The site on the plasmid stabilization system protein from Candidatus Jettenia posed a mixed chemical problem. Nonpolar side chains from its helices and a strand lay among acidic and basic residues, so a binder had to cover a greasy surface while accommodating charges of both signs.

Target sequence: MAWTIAFKKDVFKFLDKQDAKVQERIKESLRTLLACLNKGTMPQSEIDIKRLKGKRKGFMRMRIGKIRLLFKIETSLQKVTIYAINGFVAQSRINI

Starting minibinder, 63 residues: MNQKLIEKAKKLLEKYKKGRLKKGKRKAFVGIVIALLVQNLTPEERKQAEEIEAELKKLRAEQ

Modelled complex:
């Protein structure tokens, strides 16, 4: 059984605004995440991932250069949901 | 699930080619193609998704 990724609608609009290089880096990072999850591993040595605390407890953050992805992993559903992506200009908001 | 998303992307691509895809839906279409390409695809599904992506890149470069 294979893991899947879902995206909140606002994430689609963000992805469209990024140039091709940024889009490719995001795709590569997400594919790596899925590959690790399909193997039953966590990609912490391969991808900069942190578990968030405080009011965003239960969420995780993936760092791709200056871009931050806010996501959740639901192991019982084998599902990753991407909730938000903050761009380069929004670095002060990256505490997502 | 993947095949349904591929068919949706194909339909949006055809509308894009004919100039019948509104600006907001063009933005969603790019996101749908990216979302498709990150999924766990079979080799045939990946080939179809990559062809869709290649066509989209050509169309956007012509603008």

Every structure and binding effect described here was computed, not measured. Each variant was made from the best design so far, and substitutions always refer to the binder.

## Variant 1: G24E

G24E, in helix 2, was predicted to be neutral. Neither glycine nor glutamate made a lasting contact with the target, so the added charge had no evident partner. Glycine was retained.

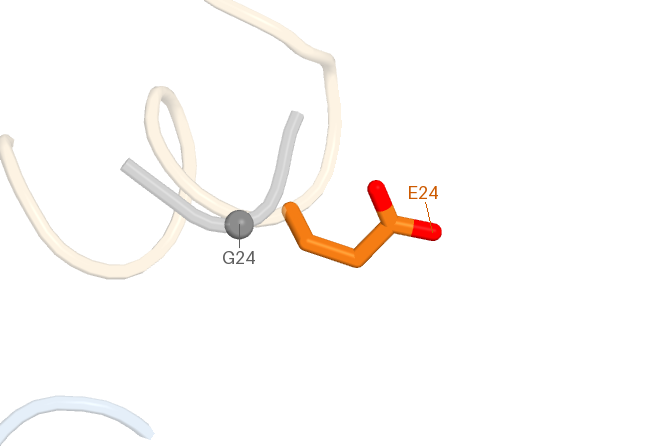
G24E, with no target residue near enough to draw; close-ups show old side chains in gray, new ones in orange and target residues in blue. Here and below, any dashes link polar atoms that lie close in one sampled model; the text goes by what most predictions agree on, which may be fewer bonds.

## Variant 2: E53S

The helix 3 substitution E53S was predicted to diminish binding and was dropped. The glutamate had formed a salt bridge with target K27, despite lying near the like-charged target E24. With serine, the binder could not be placed reliably, suggesting that the bridge outweighed the repulsion.

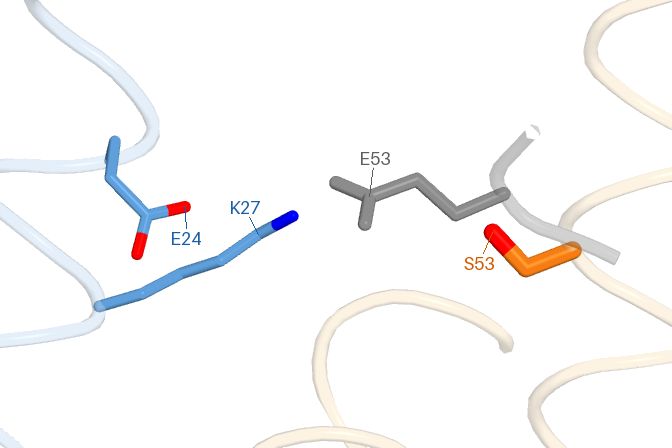
E53S beside target E24 and K27.

## Variant 3: R26K, K27A and E53Q

Combining R26K and K27A in helix 2 with E53Q had a negative predicted effect, and none was kept. Binder R26 had lacked a steady contact, binder K27 had rested against target D16, and binder E53 had paired with target K27. No dependable binding mode emerged. Removing the charge at position 53 was again a plausible cause, although its share could not be separated.

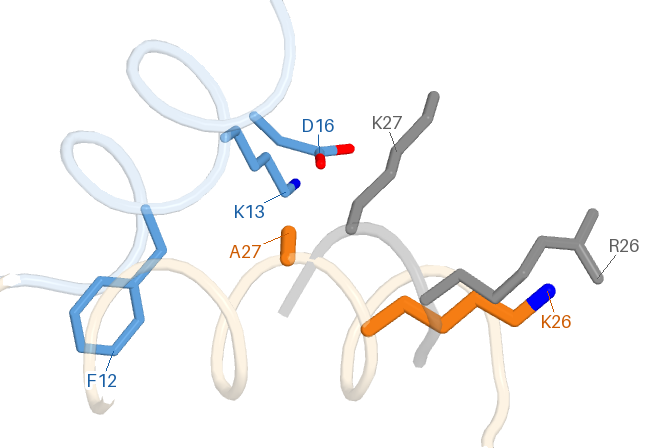
K27A and R26K with target F12, K13 and D16.

## Variant 4: I34T, L37S and Q39S

I34T and L37S in helix 2, with Q39S in the following loop, left predicted binding about the same and were not adopted. Binder position 34 traded target L15, Q23 and K27 for F7 and F12. Binder S37 kept the backbone hydrogen bond to target R31 but lost the packing against target K27, while binder S39 lost glutamine's hydrogen bond to the target I5 backbone.

Elsewhere, binder K27 and V30 ceased packing against target D16. Binder M1 met target T4, and binder R46 no longer sat near target R31, which may have offset the losses.

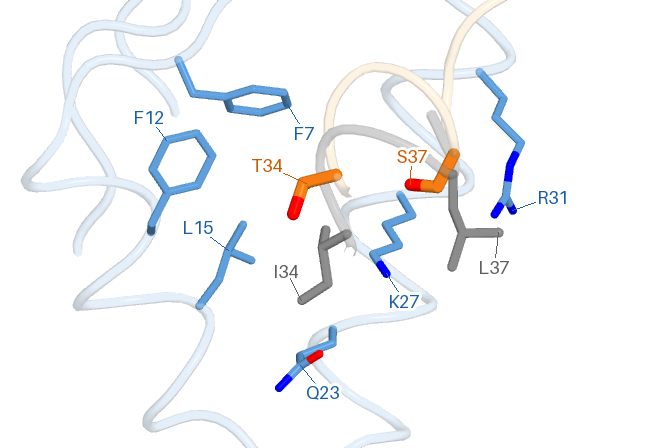
I34T and L37S among target F7, F12, L15, Q23, K27 and R31.

## Variant 5: L36I and Q63D

With L36I in helix 2 and Q63D at the C-terminus, the modelled interface improved greatly, and both were carried forward. Neither position contacted the target steadily, before or after. However, binder V30 gained a backbone hydrogen bond to target D16, and binder N40 gained hydrogen bonds to target N38 and the target W3 backbone. Binder K27 loosened its contact with target D16. The benefit was probably indirect, perhaps a change in how helix 2 sat, and could not be assigned to either substitution.

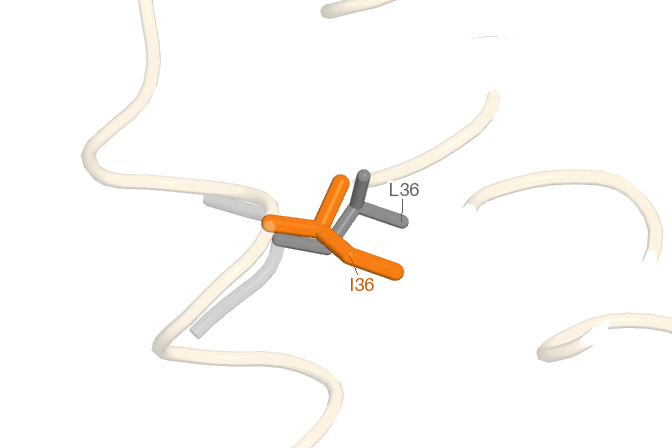
L36I, with no target residue close enough to show.

## Variant 6: R20K

The loop substitution R20K made little predicted difference and was set aside. It preserved the positive charge at a position where neither side chain engaged the target consistently.

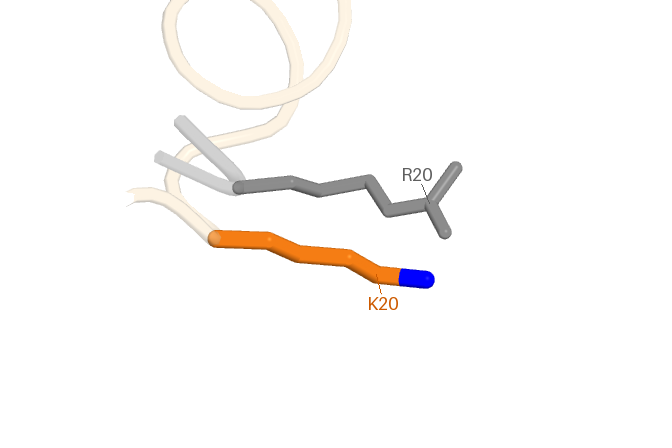
R20K, with no target residue within drawing range.

## Variant 7: R60F

R60F, in helix 3, was predicted to be strongly deleterious. Arginine had formed a salt bridge with target D16, which an uncharged aromatic ring could not replace, and the variant's placement became uncertain. This suggested that the charge pair anchored helix 3. Arginine stayed.

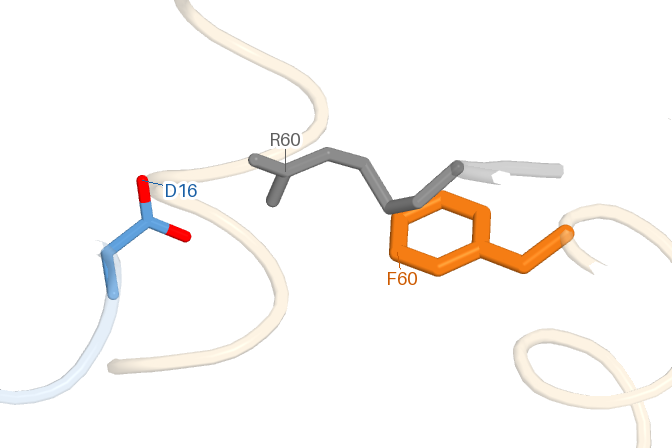
R60F next to target D16.

## Variant 8: K27Y

The modelled interface deteriorated sharply with K27Y in helix 2, which was discarded. Lysine had only grazed target F12, K13 and D16, whereas tyrosine pressed against them. Binder V38 also gained contact with target L34, and binder R60 a hydrogen bond to the target D16 backbone.

In exchange, binder V30 lost its backbone hydrogen bond to target D16, and binder I32 and V38 lost their packing against target F12 and F7, respectively. The bulky ring seemed to win its contacts by displacing the rest of the helix.

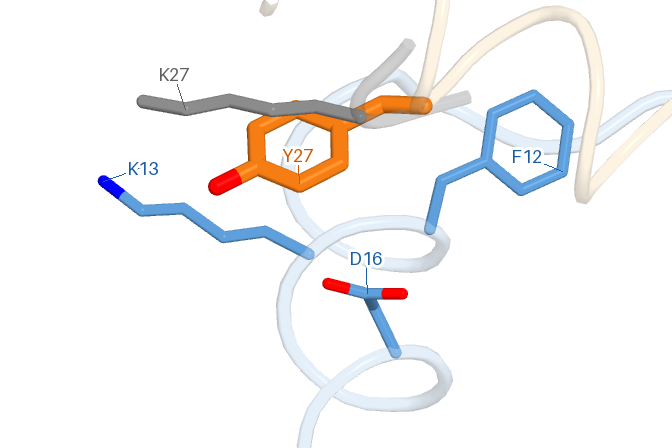
K27Y with target F12, K13 and D16, the old binder overlaid on the new pose.

## Variant 9: L12A, F29M and A54K

L12A, F29M and A54K, in helices 1, 2 and 3 respectively, were together predicted to boost binding and joined the best design so far. Binder F29 had brushed target D16, while M29 formed a backbone hydrogen bond with it. Binder positions 12 and 54 remained without steady contacts. The new bond may have helped, but no substitution was tested alone.

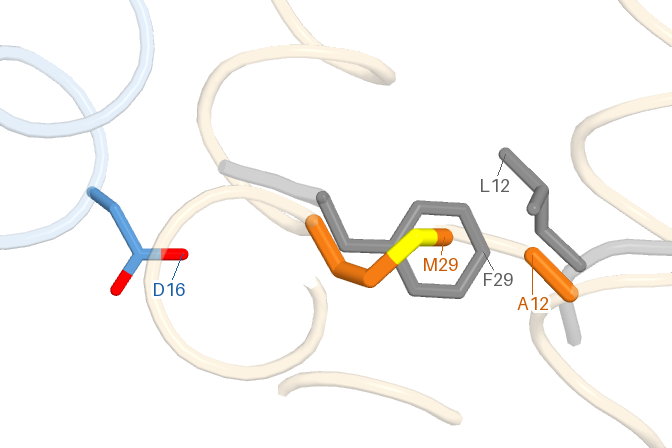
F29M and L12A, shown with target D16.

## Variant 10: I34M, V38A and R60M

The predicted effect of I34M and V38A in helix 2, plus R60M, was strongly negative, and all were rejected. Binder I34 had lain against target Q23 and K27, binder V38 against target I5, F7, K27 and L30, and binder R60 had paired with target D16. The new complex could not be modelled with confidence. Losing the salt bridge and shrinking a central nonpolar side chain were both plausible causes.

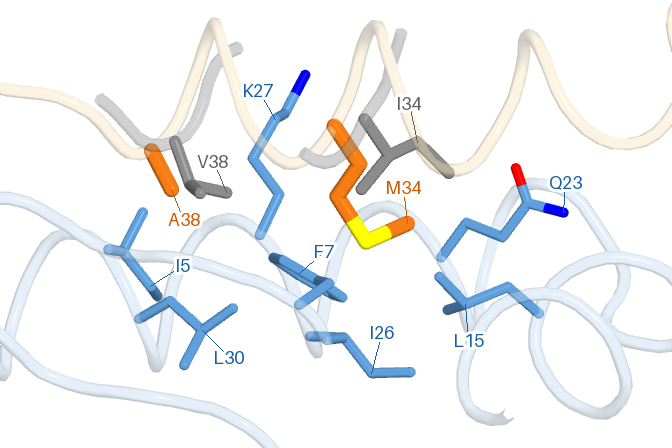
V38A and I34M facing target I5, F7, L15, Q23, I26, K27 and L30.

## Variant 11: G24L and K27Y

Pairing G24L with K27Y was predicted to be deleterious, so neither advanced. Before and after, binder position 24 only skimmed target K13, and position 27 target K13 and D16. Binder M29 lost its backbone hydrogen bond to target D16. This echoed the disturbance seen earlier with tyrosine, though leucine may have contributed.

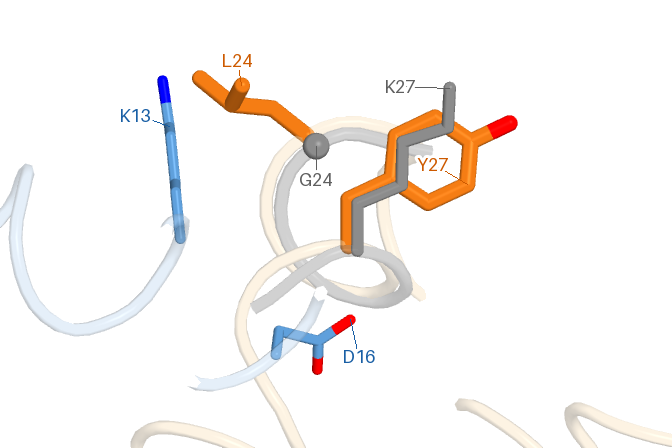
K27Y and G24L near target K13 and D16.

## Variant 12: R26E and V38I

R26E and V38I were predicted to diminish binding and were not kept. Binder position 26 stayed in marginal contact with target D16, now with a like charge. Isoleucine met target I5, F7, K27 and L30 as valine had, but binder N40 lost its hydrogen bonds to target W3 and N38. Either repulsion or extra bulk nudging the adjacent loop could have been responsible.

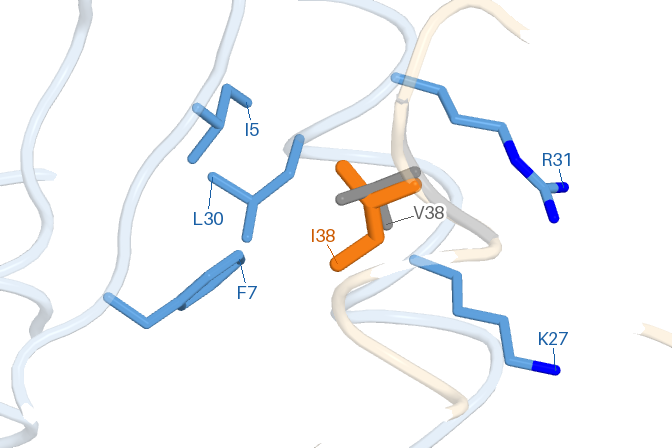
V38I amid target I5, F7, K27, L30 and R31.

## Variant 13: I34T

On its own, I34T had a large negative predicted effect, and isoleucine remained. The smaller, more polar threonine contacted target L15 instead of Q23 and K27, and binder M29 and V30 lost their backbone hydrogen bonds to target D16. Because I34T had been part of the neutral variant 4, its cost apparently depended on the surrounding sequence.

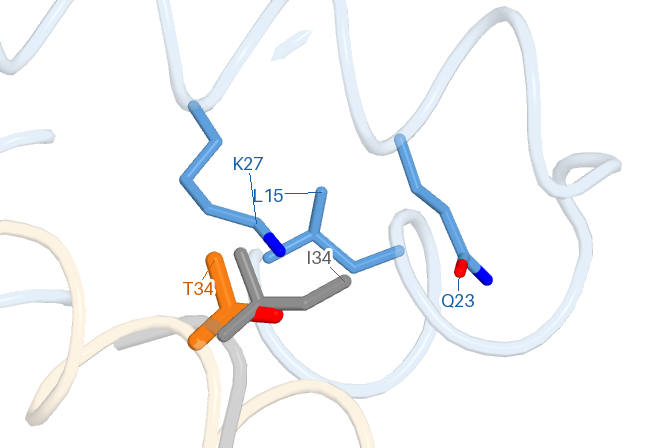
I34T with target L15, Q23 and K27.

## Variant 14: A28I

Predicted binding was essentially unchanged by A28I in helix 2, which was not adopted. Alanine had lightly touched target F12, K13 and D16, while isoleucine settled against target K13. Contact with that flexible, charged side chain apparently added little.

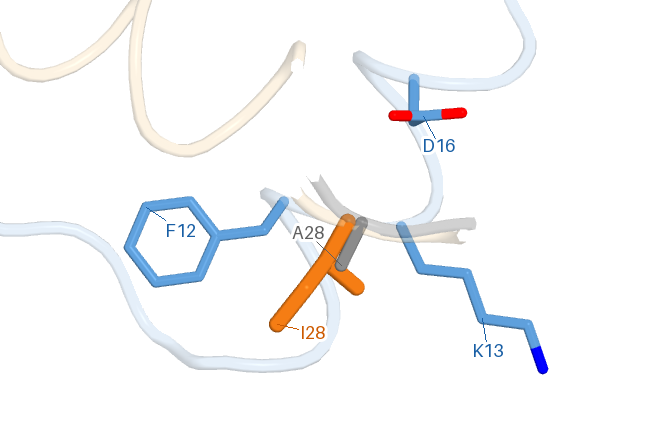
A28I alongside target F12, K13 and D16.

## Variant 15: A35L

A35L, in helix 2, was predicted to be beneficial and was retained. Alanine had contacted target F7 and F12, whereas leucine reached along the target strand to I5, A6 and F7. Binder K27, I34 and V38 gained packing against target D16, F7 and R31, respectively. Binder M29 and V30 lost their backbone hydrogen bonds to target D16, and V30 its packing there too. Fuller nonpolar coverage of the strand seemed to more than compensate.

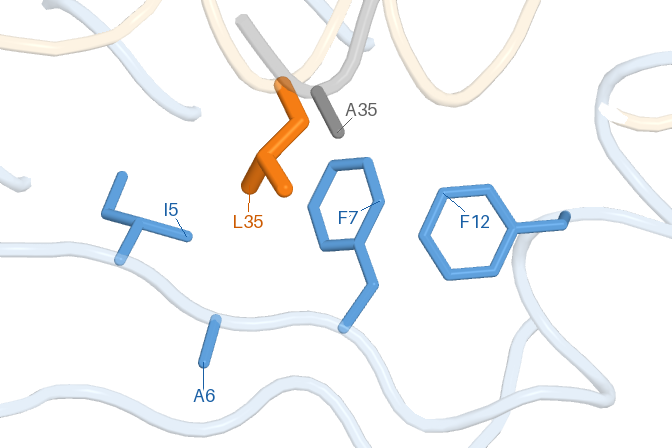
A35L with target I5, A6, F7 and F12.

## Variant 16: K27R, V38Y and R46H

K27R and V38Y, with R46H in helix 3, were predicted to diminish binding severely and were discarded. Binder K27 had contacted target D16, binder V38 had nestled among target I5, K27, L30 and R31, and binder R46 had sat near the like-charged target R31. No reliable arrangement was found for the variant. Tyrosine may have been too large for valine's space, but the other substitutions could not be excluded.

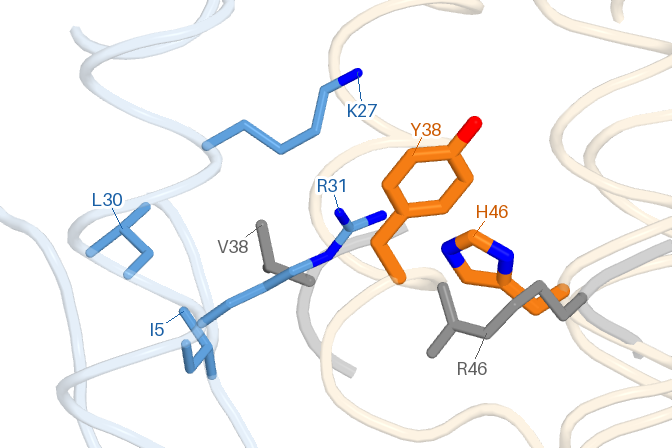
V38Y and R46H overlaid on the earlier design's pose, with target I5, K27, L30 and R31.

## The resulting design

The best design overall was variant 15: MNQKLIEKAKKALEKYKKGRLKKGKRKAMVGIVILILVQNLTPEERKQAEEIEKELKKLRAED

It carried L12A, F29M, A35L, L36I, A54K and Q63D. Its interface was modelled with confidence, and it was predicted to bind far better than the starting design.

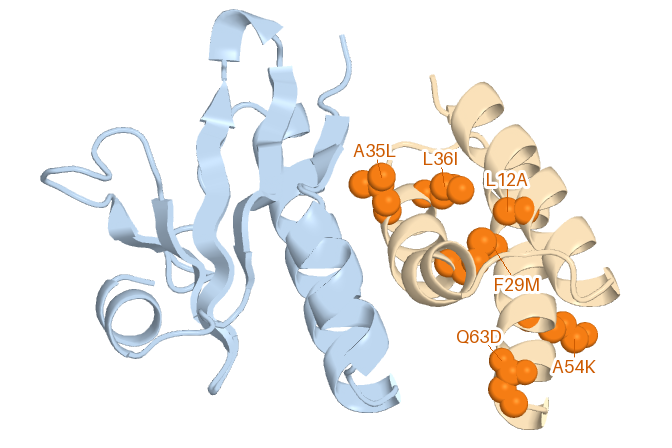
The final complex, with the target in pale blue, the binder in pale orange and side chains that differ from the start as orange spheres.

The predictions favored an aliphatic face on binder helix 2, with isoleucine at 34, leucine at 35 and valine at 38 covering target I5, F7, L15 and L30, and binder I32 meeting target F12. Leucine at 35 was the only gain traced to a single substitution. Every replacement of binder V38, smaller or larger, fared worse, though always alongside other changes. In the following loop, the amides of binder Q39 and N40 supplied hydrogen bonds to the target backbone at I5 and W3 and to target N38.

On helix 3, the predictions favored complementary charges: glutamate at 53 for target K27 and arginine at 60 for target D16. Positions without direct contacts also mattered, as the L36I and Q63D pair showed. The models argued against removing either salt bridge, placing tyrosine at binder position 27, or introducing threonine alone at binder position 34.